Designing a helical minibinder against a DUF1893 protein

The site on this DUF1893 domain-containing protein from Bacteroidales posed a problem of mixed chemistry. Leucine, proline, alanine and phenylalanine side chains on its helices offered a nonpolar surface, but among and around them lay lysines, arginines, asparagines and acidic residues. A binder had to cover the greasy part while giving each nearby polar group either a partner or continued access to water.

The target sequence was: MDKLTIVTASGETITANEMGIKALRRIYKERREVLRGATVTDIIIGKGAACFLICGGIKHLNVDVISRAGLDMLQKAGIPVCPKQIVPMIINRKNDGQCPIENLLRETFDAEEGIKKISAFFNDEYSV

The starting design, a minibinder of 63 residues, was: QDELIKEIIKENQDKFIEFFEKLSEYPRGSKEREKLIKEYAKKVGVSEEIFKEALKELREEYA

Predicted complex (target, then binder):
């Protein structure tokens, strides 16, 4: 099963299985236009991924698990979200604390500001 | 060795978060970013080389 599925506004289906938000970061950087008006399906969405989805201009999100912070950001941006489960925070893979991207963005409520902090975290560049 | 890097990250989570918040204020590759690396390596109590290894581990783990 693919982790990330993007059905573009034109009906093209893009799939990816990279771990974490790696696939979404790559698609945003290399093919940002495919997000505009897209229906996105993913397994886990936190605040970091929400920033990319908002700035990418998606139409709709289907997700198994979403953090409260991620959901709040998407809803404020007017993006419909169909979660199976809402959790207080995304926990890291070691199950010993909050995901560092969730923590980094804890006081960030603007998606463009979030992308700047994520760019610094990964030592990369993501346009806004 | 990798275990030591992971322990440094675990014990200094707040300092790493603060570091990334400040880092985001400056362009990639800037002198200001280099100064921040030196400053936070000192705050964490490790060499710059160890601090950079911790950054690499963080980035790889949460990529």
């Amino acid at each position: 099963m693919d982790k990330l599925t993007i059905v573009t506004a034109s009906g093209e289906t893009i799939t990816a299985n990279e771990m974490g938000i790696k696939a979404l970061r790559r698609i945003y950087k290399e093919r940002r236009e495919v997000l505009r008006g897209a229906t996105v399906t993913d397994i886990i969405i936190g605040k970091g991924a929400a920033c990319f989805l908002i700035c990418g201009g998606i139409k709709h999100l289907n997700v198994d698990v979403i953090s409260r912070a991620g959901l709040d950001m998407l809803q404020k941006a007017g993006i419909p979200v169909c979660p199976k489960q809402i959790v207080p925070m995304i926990i890291n893979r070691k199950n010993d604390g909050q995901c560092p991207i969730e923590n980094l963005l804890r006081e960030t409520f603007d998606a463009e500001e979030g992308i700047k902090k994520i760019s610094a975290f990964f030592n990369d560049e993501y346009s806004v | 060795q990798d275990e030591l890097i992971k322990e440094i990250i675990k014990e200094n989570q707040d300092k790493f978060i603060e570091f990334f918040e400040k880092l985001s204020e400056y362009p990639r590759g800037s002198k200001e970013r280099e100064k921040l690396i030196k400053e936070y390596a000192k705050k964490v109590g490790v060499s710059e080389e160890i601090f950079k290894e911790a950054l690499k581990e963080l980035r790889e783990e949460y990529a």

All structures and binding effects described here were estimated by computation, and experiments would be needed to confirm them.

In the starting model, the binder's first helix laid Ile17 against target Asn103 and Leu104, Phe20 against target Leu104 and Phe121, Leu23 against target Ala120, and Ser24 against target Lys117. Binder Glu21 formed a salt bridge with target Arg106. Arg28, in the binder's following loop, reached target Asn123 and Asp124, and Arg33 in its second helix touched target Ala120. Near the binder's C terminus, Arg59 donated hydrogen bonds to the backbone of target Ala120 and Phe121, Tyr62 rested on target Asn92, Pro100 and Phe121, and Glu61 and Ala63 engaged the target through their backbones.

Each mutant was made from the current lead, meaning the best design up to that point, and was compared with it. The starting design was the first to hold that role.

Mutant 1. With histidine in place of Ile17 and alanine in place of Leu58, predicted affinity fell sharply. Ile17 had covered target Asn103 and Leu104, while Leu58, in the binder's third helix, had only grazed target Phe121. The mutant could not be placed reliably on the target, so its new contacts were unknown. A polar imidazole may have been a poor neighbor for leucine, and shortening residue 58 may have loosened the binder's own packing, but the effects could not be separated. Neither replacement was kept.

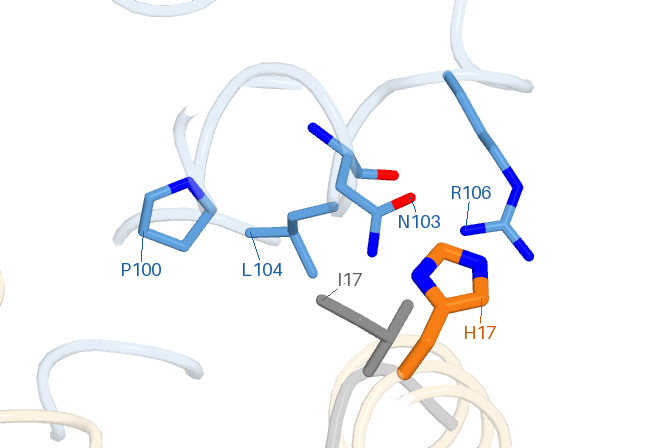
Histidine in place of binder Ile17 near target Pro100, Asn103, Leu104 and Arg106, with the old side chain gray, the new one orange and target residues blue. Throughout, dashed lines are the polar contacts of just the one model drawn; a bond that most other predictions lack is treated as absent in the text.

Mutant 2. Methionine in place of Arg59 gave a design predicted to bind far worse, and it was discarded. From the third helix, the arginine had hydrogen-bonded to the backbone of target Ala120 and Phe121 while lying against target Phe121, Phe122 and Asn123. No dependable complex emerged with methionine. This side chain can imitate arginine's long nonpolar stem but cannot donate a hydrogen bond to a carbonyl oxygen, which suggested that nonpolar contact alone was insufficient here.

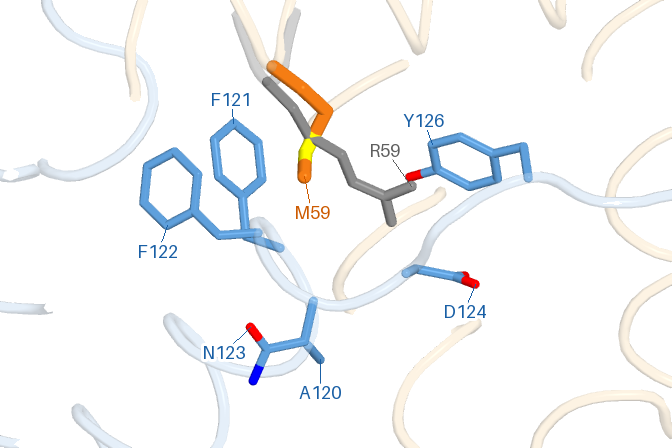
Methionine in place of binder Arg59, beside target Ala120, Phe121, Phe122 and Asn123.

Mutant 3. Lysine in place of Glu21, arginine in place of Lys52 and methionine in place of Arg59 together proved far inferior by the score. The binding arrangement became uncertain, and the current lead stood. Reversing the charge of binder Glu21 would be expected to turn its salt bridge with target Arg106 into a repulsion, whereas binder Lys52 had had no regular partner on the target. Since methionine at position 59 had caused a large drop by itself, this mutant said little about the other replacements.

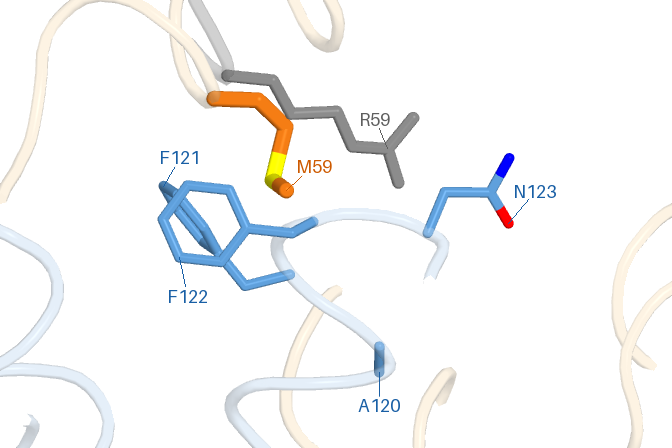
Methionine in place of binder Arg59, with the mutant laid onto the earlier design's pose beside target Ala120, Phe121, Phe122 and Asn123.

Mutant 4. Predicted affinity fell with glutamine in place of Ile17 and glutamine in place of Glu61, so both were dropped. Binder Glu61 had bonded to target Arg93 through its backbone, which glutamine could in principle still do. The likelier cost was therefore putting a polar amide where isoleucine had met target Asn103 and Leu104. That reading remained tentative, because the replacements came together and the mutant had no trustworthy docked structure.

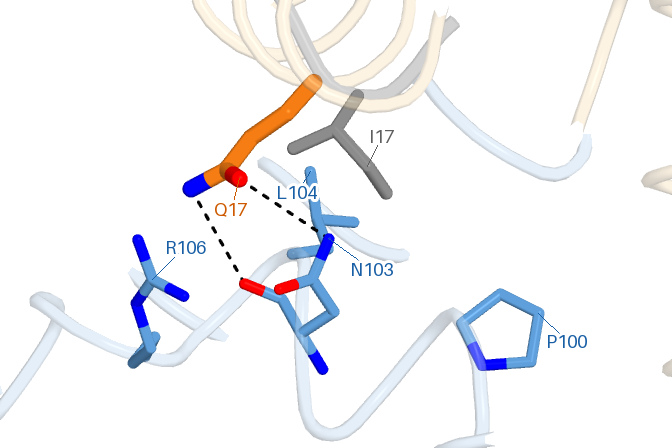
Glutamine in place of binder Ile17, with target Pro100, Asn103, Leu104 and Arg106.

Mutant 5. A design with tyrosine in place of Phe20 and glutamine in place of Arg59 was predicted to bind much worse and was set aside. Its position on the target was unresolved. Tyrosine added a hydroxyl to a ring that had faced the nonpolar target residues Leu104 and Phe121. Glutamine can donate hydrogen bonds, but it is neutral and shorter than arginine, and may have fallen short of the target backbone. Either change could have contributed.

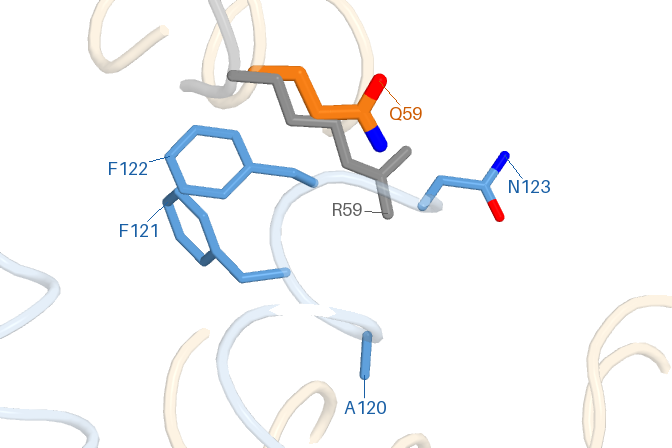
Glutamine in place of binder Arg59, next to target Ala120, Phe121, Phe122 and Asn123.

Mutant 6. Leucine in place of Ile17, histidine in place of Arg59 and glutamine in place of Glu61 brought a steep fall in predicted affinity, and none was retained. There was no reliable complex to inspect. Leucine preserved the nonpolar character facing target Leu104, and glutamine preserved the backbone that had met target Arg93. Suspicion thus rested mainly on histidine, which lacked arginine's reach toward target Ala120 and Phe121, although it was not tested alone.

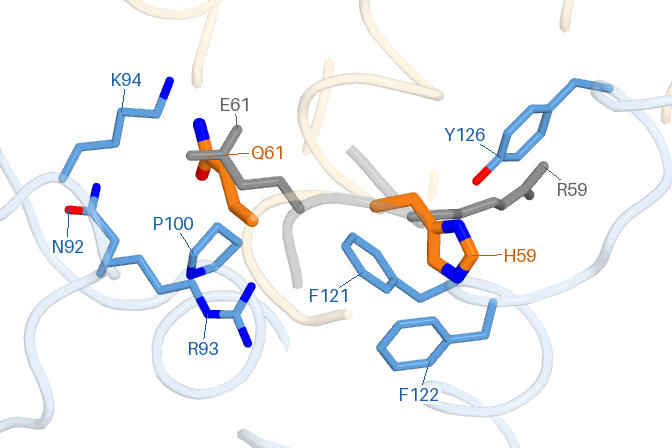
Histidine in place of binder Arg59 and glutamine in place of binder Glu61, among target residues including Arg93, Lys94, Phe121 and Phe122.

Mutant 7. With tryptophan in place of Arg59 and methionine in place of Ala63, the design was far inferior by the score, leaving the current lead unchanged. The binder's terminal alanine had used its backbone to bond with target Lys22 and Arg25, and the mutant's placement was too doubtful to show whether those bonds survived. Tryptophan offered ample surface for the target's phenylalanines, but its rigid ring probably could not reproduce arginine's hydrogen-bonding geometry.

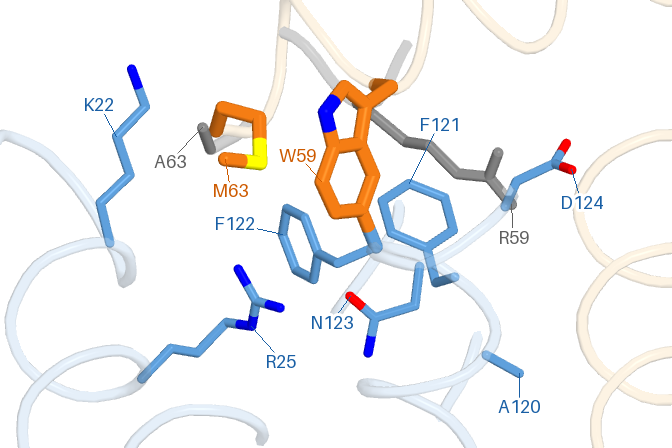
Tryptophan in place of binder Arg59 and methionine in place of binder Ala63, with target Lys22, Arg25 and Ala120 through Asp124.

Mutant 8. Threonine in place of Arg28 left predicted affinity about level. This loop arginine had bonded to the backbone of target Asn123 and leaned on target Asn123 and Asp124. Threonine gave up those contacts and made a hydrogen bond to target Glu125, apparently an even exchange. The position seemed much more tolerant than the binder's position 59, but without a gain the current lead kept its arginine.

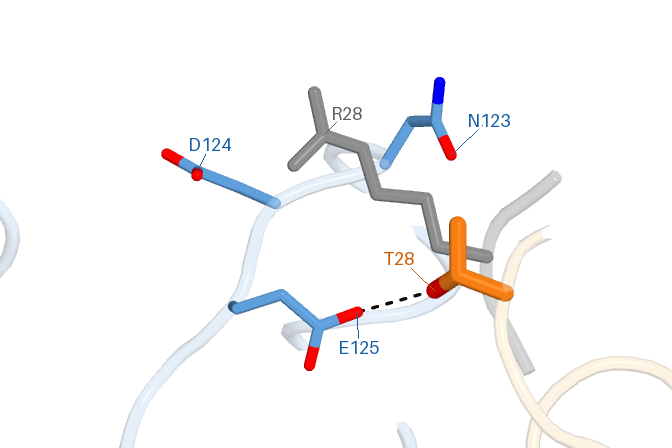
Threonine in place of binder Arg28, near target Asn123, Asp124 and Glu125.

Mutant 9. Given lysine in place of Arg59, the binder was predicted to bind far worse, and the change was rejected. Lysine retained a positive charge and a long flexible stem, yet no convincing bound structure remained. Together with the methionine result, this pointed to the guanidinium group itself. Its flat array of donors could span the backbone carbonyls of target Ala120 and Phe121 in a way that lysine's amino group probably could not.

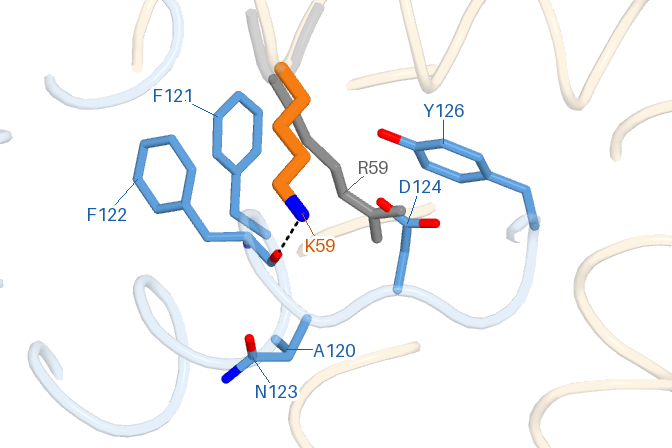
Lysine in place of binder Arg59, with target Ala120 through Asp124 and Tyr126.

Mutant 10. Tyrosine in place of Ser24 lowered predicted affinity and was not carried forward. The small serine on the binder's first helix had sat against target Lys117. An aromatic ring may have been too bulky where the helices approached each other, though the modelled complex was too uncertain to demonstrate a clash.

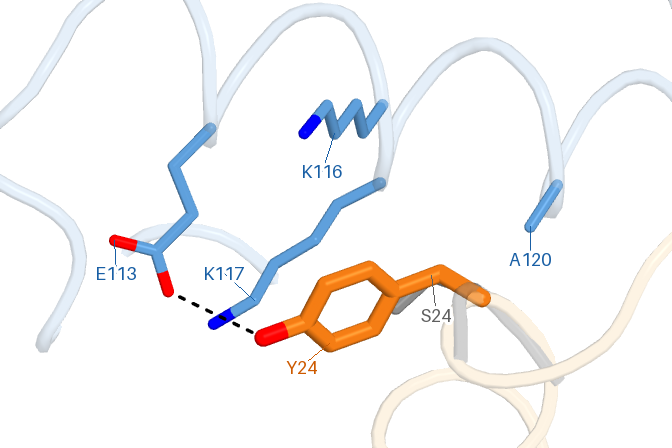
Tyrosine in place of binder Ser24, facing target Glu113, Lys116, Lys117 and Ala120.

Mutant 11. With asparagine in place of Gly29, predicted affinity rose, and this mutant became the current lead. Neither residue made lasting contact with the target, so the contacts did not explain the gain. One possibility was an effect on the binder's loop, since asparagine can adopt some of the turn conformations typical of glycine while being less flexible.

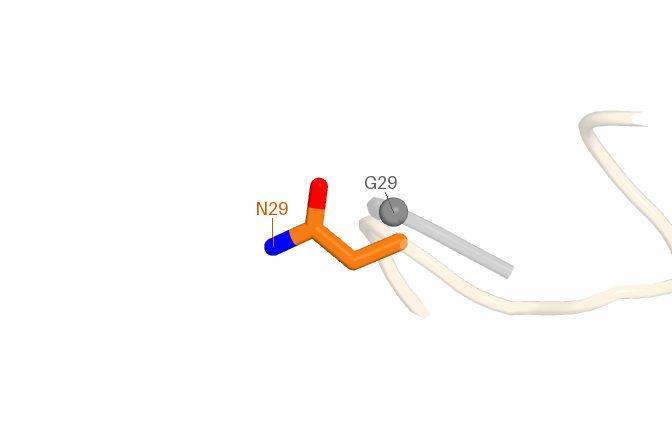
Asparagine in place of binder Gly29, with no target residue near enough to be drawn.

Mutant 12. Valine in place of Phe20 was inferior by the score, and the current lead retained phenylalanine. Valine still met target Leu104 and Phe121 and also touched target Ala120. Elsewhere, however, binder Leu23 lost its contact with target Ala120, and binder Tyr62 lost its contact with target Phe121. In this background, the smaller side chain may have shifted the surrounding packing at a net cost.

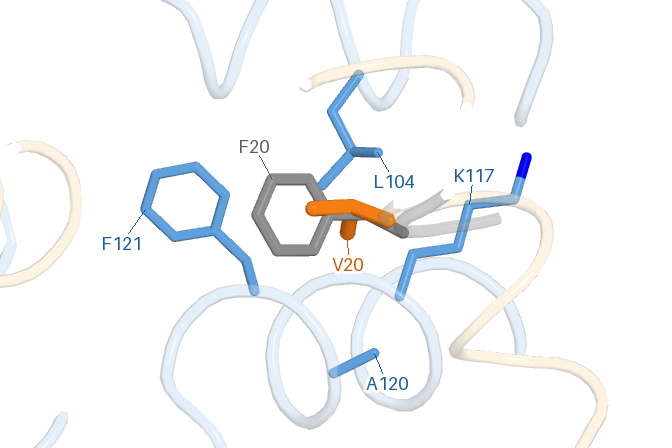
Valine in place of binder Phe20, among target Leu104, Lys117, Ala120 and Phe121.

Mutant 13. Lysine in place of Arg28, histidine in place of Leu58 and phenylalanine in place of Glu61 made predicted affinity fall a long way, and all were abandoned. In the current lead, Arg28 lay along target Asn123, Asp124 and Glu125, Leu58 brushed target Phe121, and Glu61 just reached target Lys94. The mutant gave no credible interface for comparison. Because position 28 had tolerated threonine, the polar ring at 58 or the loss of an acid near the target lysine seemed likelier causes, though neither was isolated.

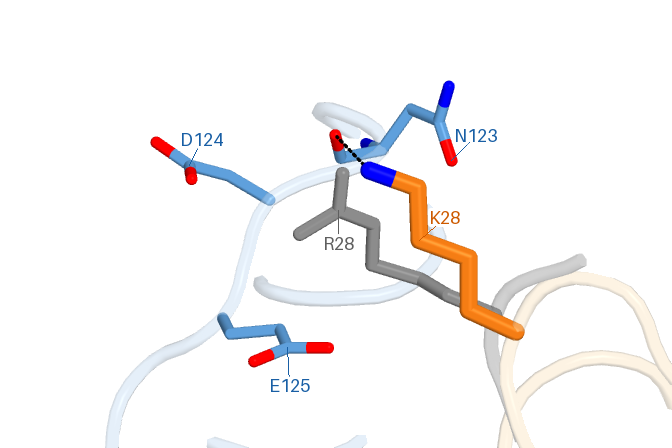
Lysine in place of binder Arg28, alongside target Asn123, Asp124 and Glu125.

Mutant 14. The design with methionine in place of Gln13 was predicted to bind better and took over as the current lead, carrying Asn29 with it. The glutamine, on the binder's first helix, had made no persistent target contact, whereas methionine lightly touched target Pro100. A flexible nonpolar chain would suit the proline ring and may have extended the covered patch, but so faint a contact was perhaps only part of the explanation.

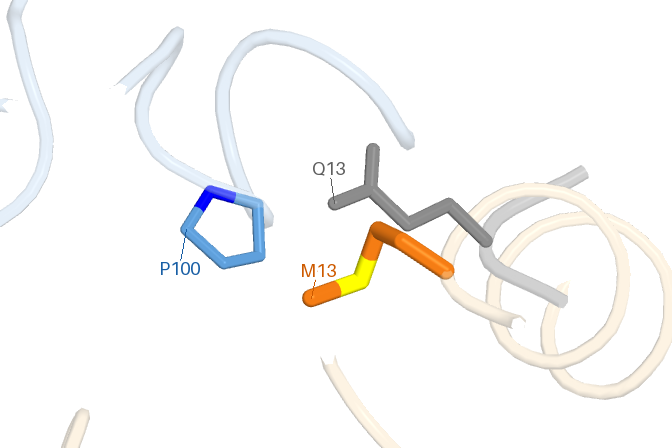
Methionine in place of binder Gln13, near target Pro100.

Mutant 15. Asparagine in place of Gln1, methionine in place of Leu23 and histidine in place of Tyr26 were jointly superior by the score, and all entered the current lead. Binder positions 1 and 26 had no stable target contact before or after, and Met23 touched target Ala120 more lightly than leucine had. Meanwhile, binder Arg33 regained contact with target Ala120, and binder Tyr62 settled against target Cys99. The benefit may have come from a small repositioning of the binder, for which no single replacement could be credited.

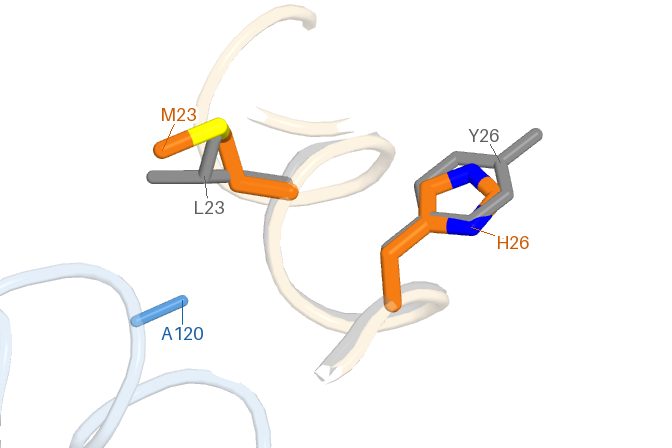
Methionine in place of binder Leu23 and histidine in place of binder Tyr26, with target Ala120.

Mutant 16. With valine in place of Phe20 and leucine in place of Arg28, predicted affinity rose, and both were kept. Valine again met target Leu104, Ala120 and Phe121. Leucine rested on target Asn123, without arginine's hydrogen bond or its contact with target Asp124. The binder's tail also rearranged: Ala63 gained a backbone hydrogen bond to target Arg93 and contact with target Ile101, Tyr62 traded target Cys99 and Phe121 for target Lys94, and Glu61 lost a salt bridge to that lysine. Valine alone had been unfavorable in mutant 12, so the different result could have reflected Leu28, the replacements adopted in between, or their combination.

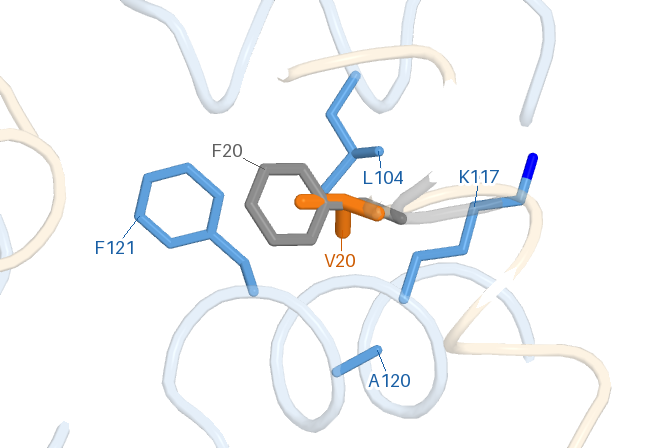
Valine in place of binder Phe20, beside target Leu104, Lys117, Ala120 and Phe121.

Mutant 16 was the best design overall. It differed from the start by Asn1, Met13, Val20, Met23, His26, Leu28 and Asn29, was predicted to bind far better than the starting design, and had a confidently modelled interface.

Its sequence was: NDELIKEIIKENMDKFIEFVEKMSEHPLNSKEREKLIKEYAKKVGVSEEIFKEALKELREEYA

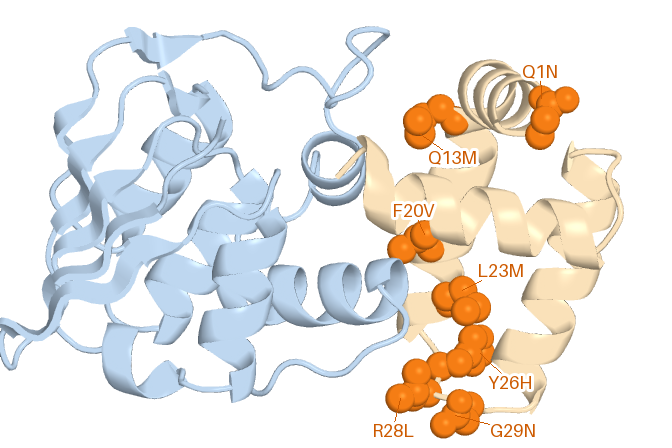
The whole final complex, with the target pale blue, the binder pale orange and the side chains that differ from the start as orange spheres.

Taken together, the predictions most clearly favored arginine at binder position 59, which in the final model bonded to the backbone of target Phe121 and lay against target Phe121 and Phe122. Every mutant lacking it fared far worse, including those with only methionine or only lysine there. Nonpolar side chains covered the neighboring patch: binder Ile17 on target Pro100, Asn103 and Leu104, binder Val20 on target Leu104, Ala120 and Phe121, and binder Leu58 on target Pro100 and Phe121. Whether position 20 did better with valine or phenylalanine could not be judged apart from the rest of the sequence.

Around that center, the favored design paired binder Glu21 with target Arg106 and binder Glu57 with target Lys94, and kept the small Ser24 against target Lys117. Binder Glu60, Tyr62 and Ala63 held target Arg93 through their backbones, with the tyrosine also covering target Asn92, Lys94 and Pro100, and the alanine tucked against target Ile101, Phe121 and Phe122. The predictions also favored binder Met13 and Asn29, each of which helped as a single replacement, while position 28 accepted quite different side chains. They argued against replacing Arg59 or putting a bulky ring at position 24. Less firmly, since these changes were only tried alongside others, they argued against polar residues at positions 17 and 58.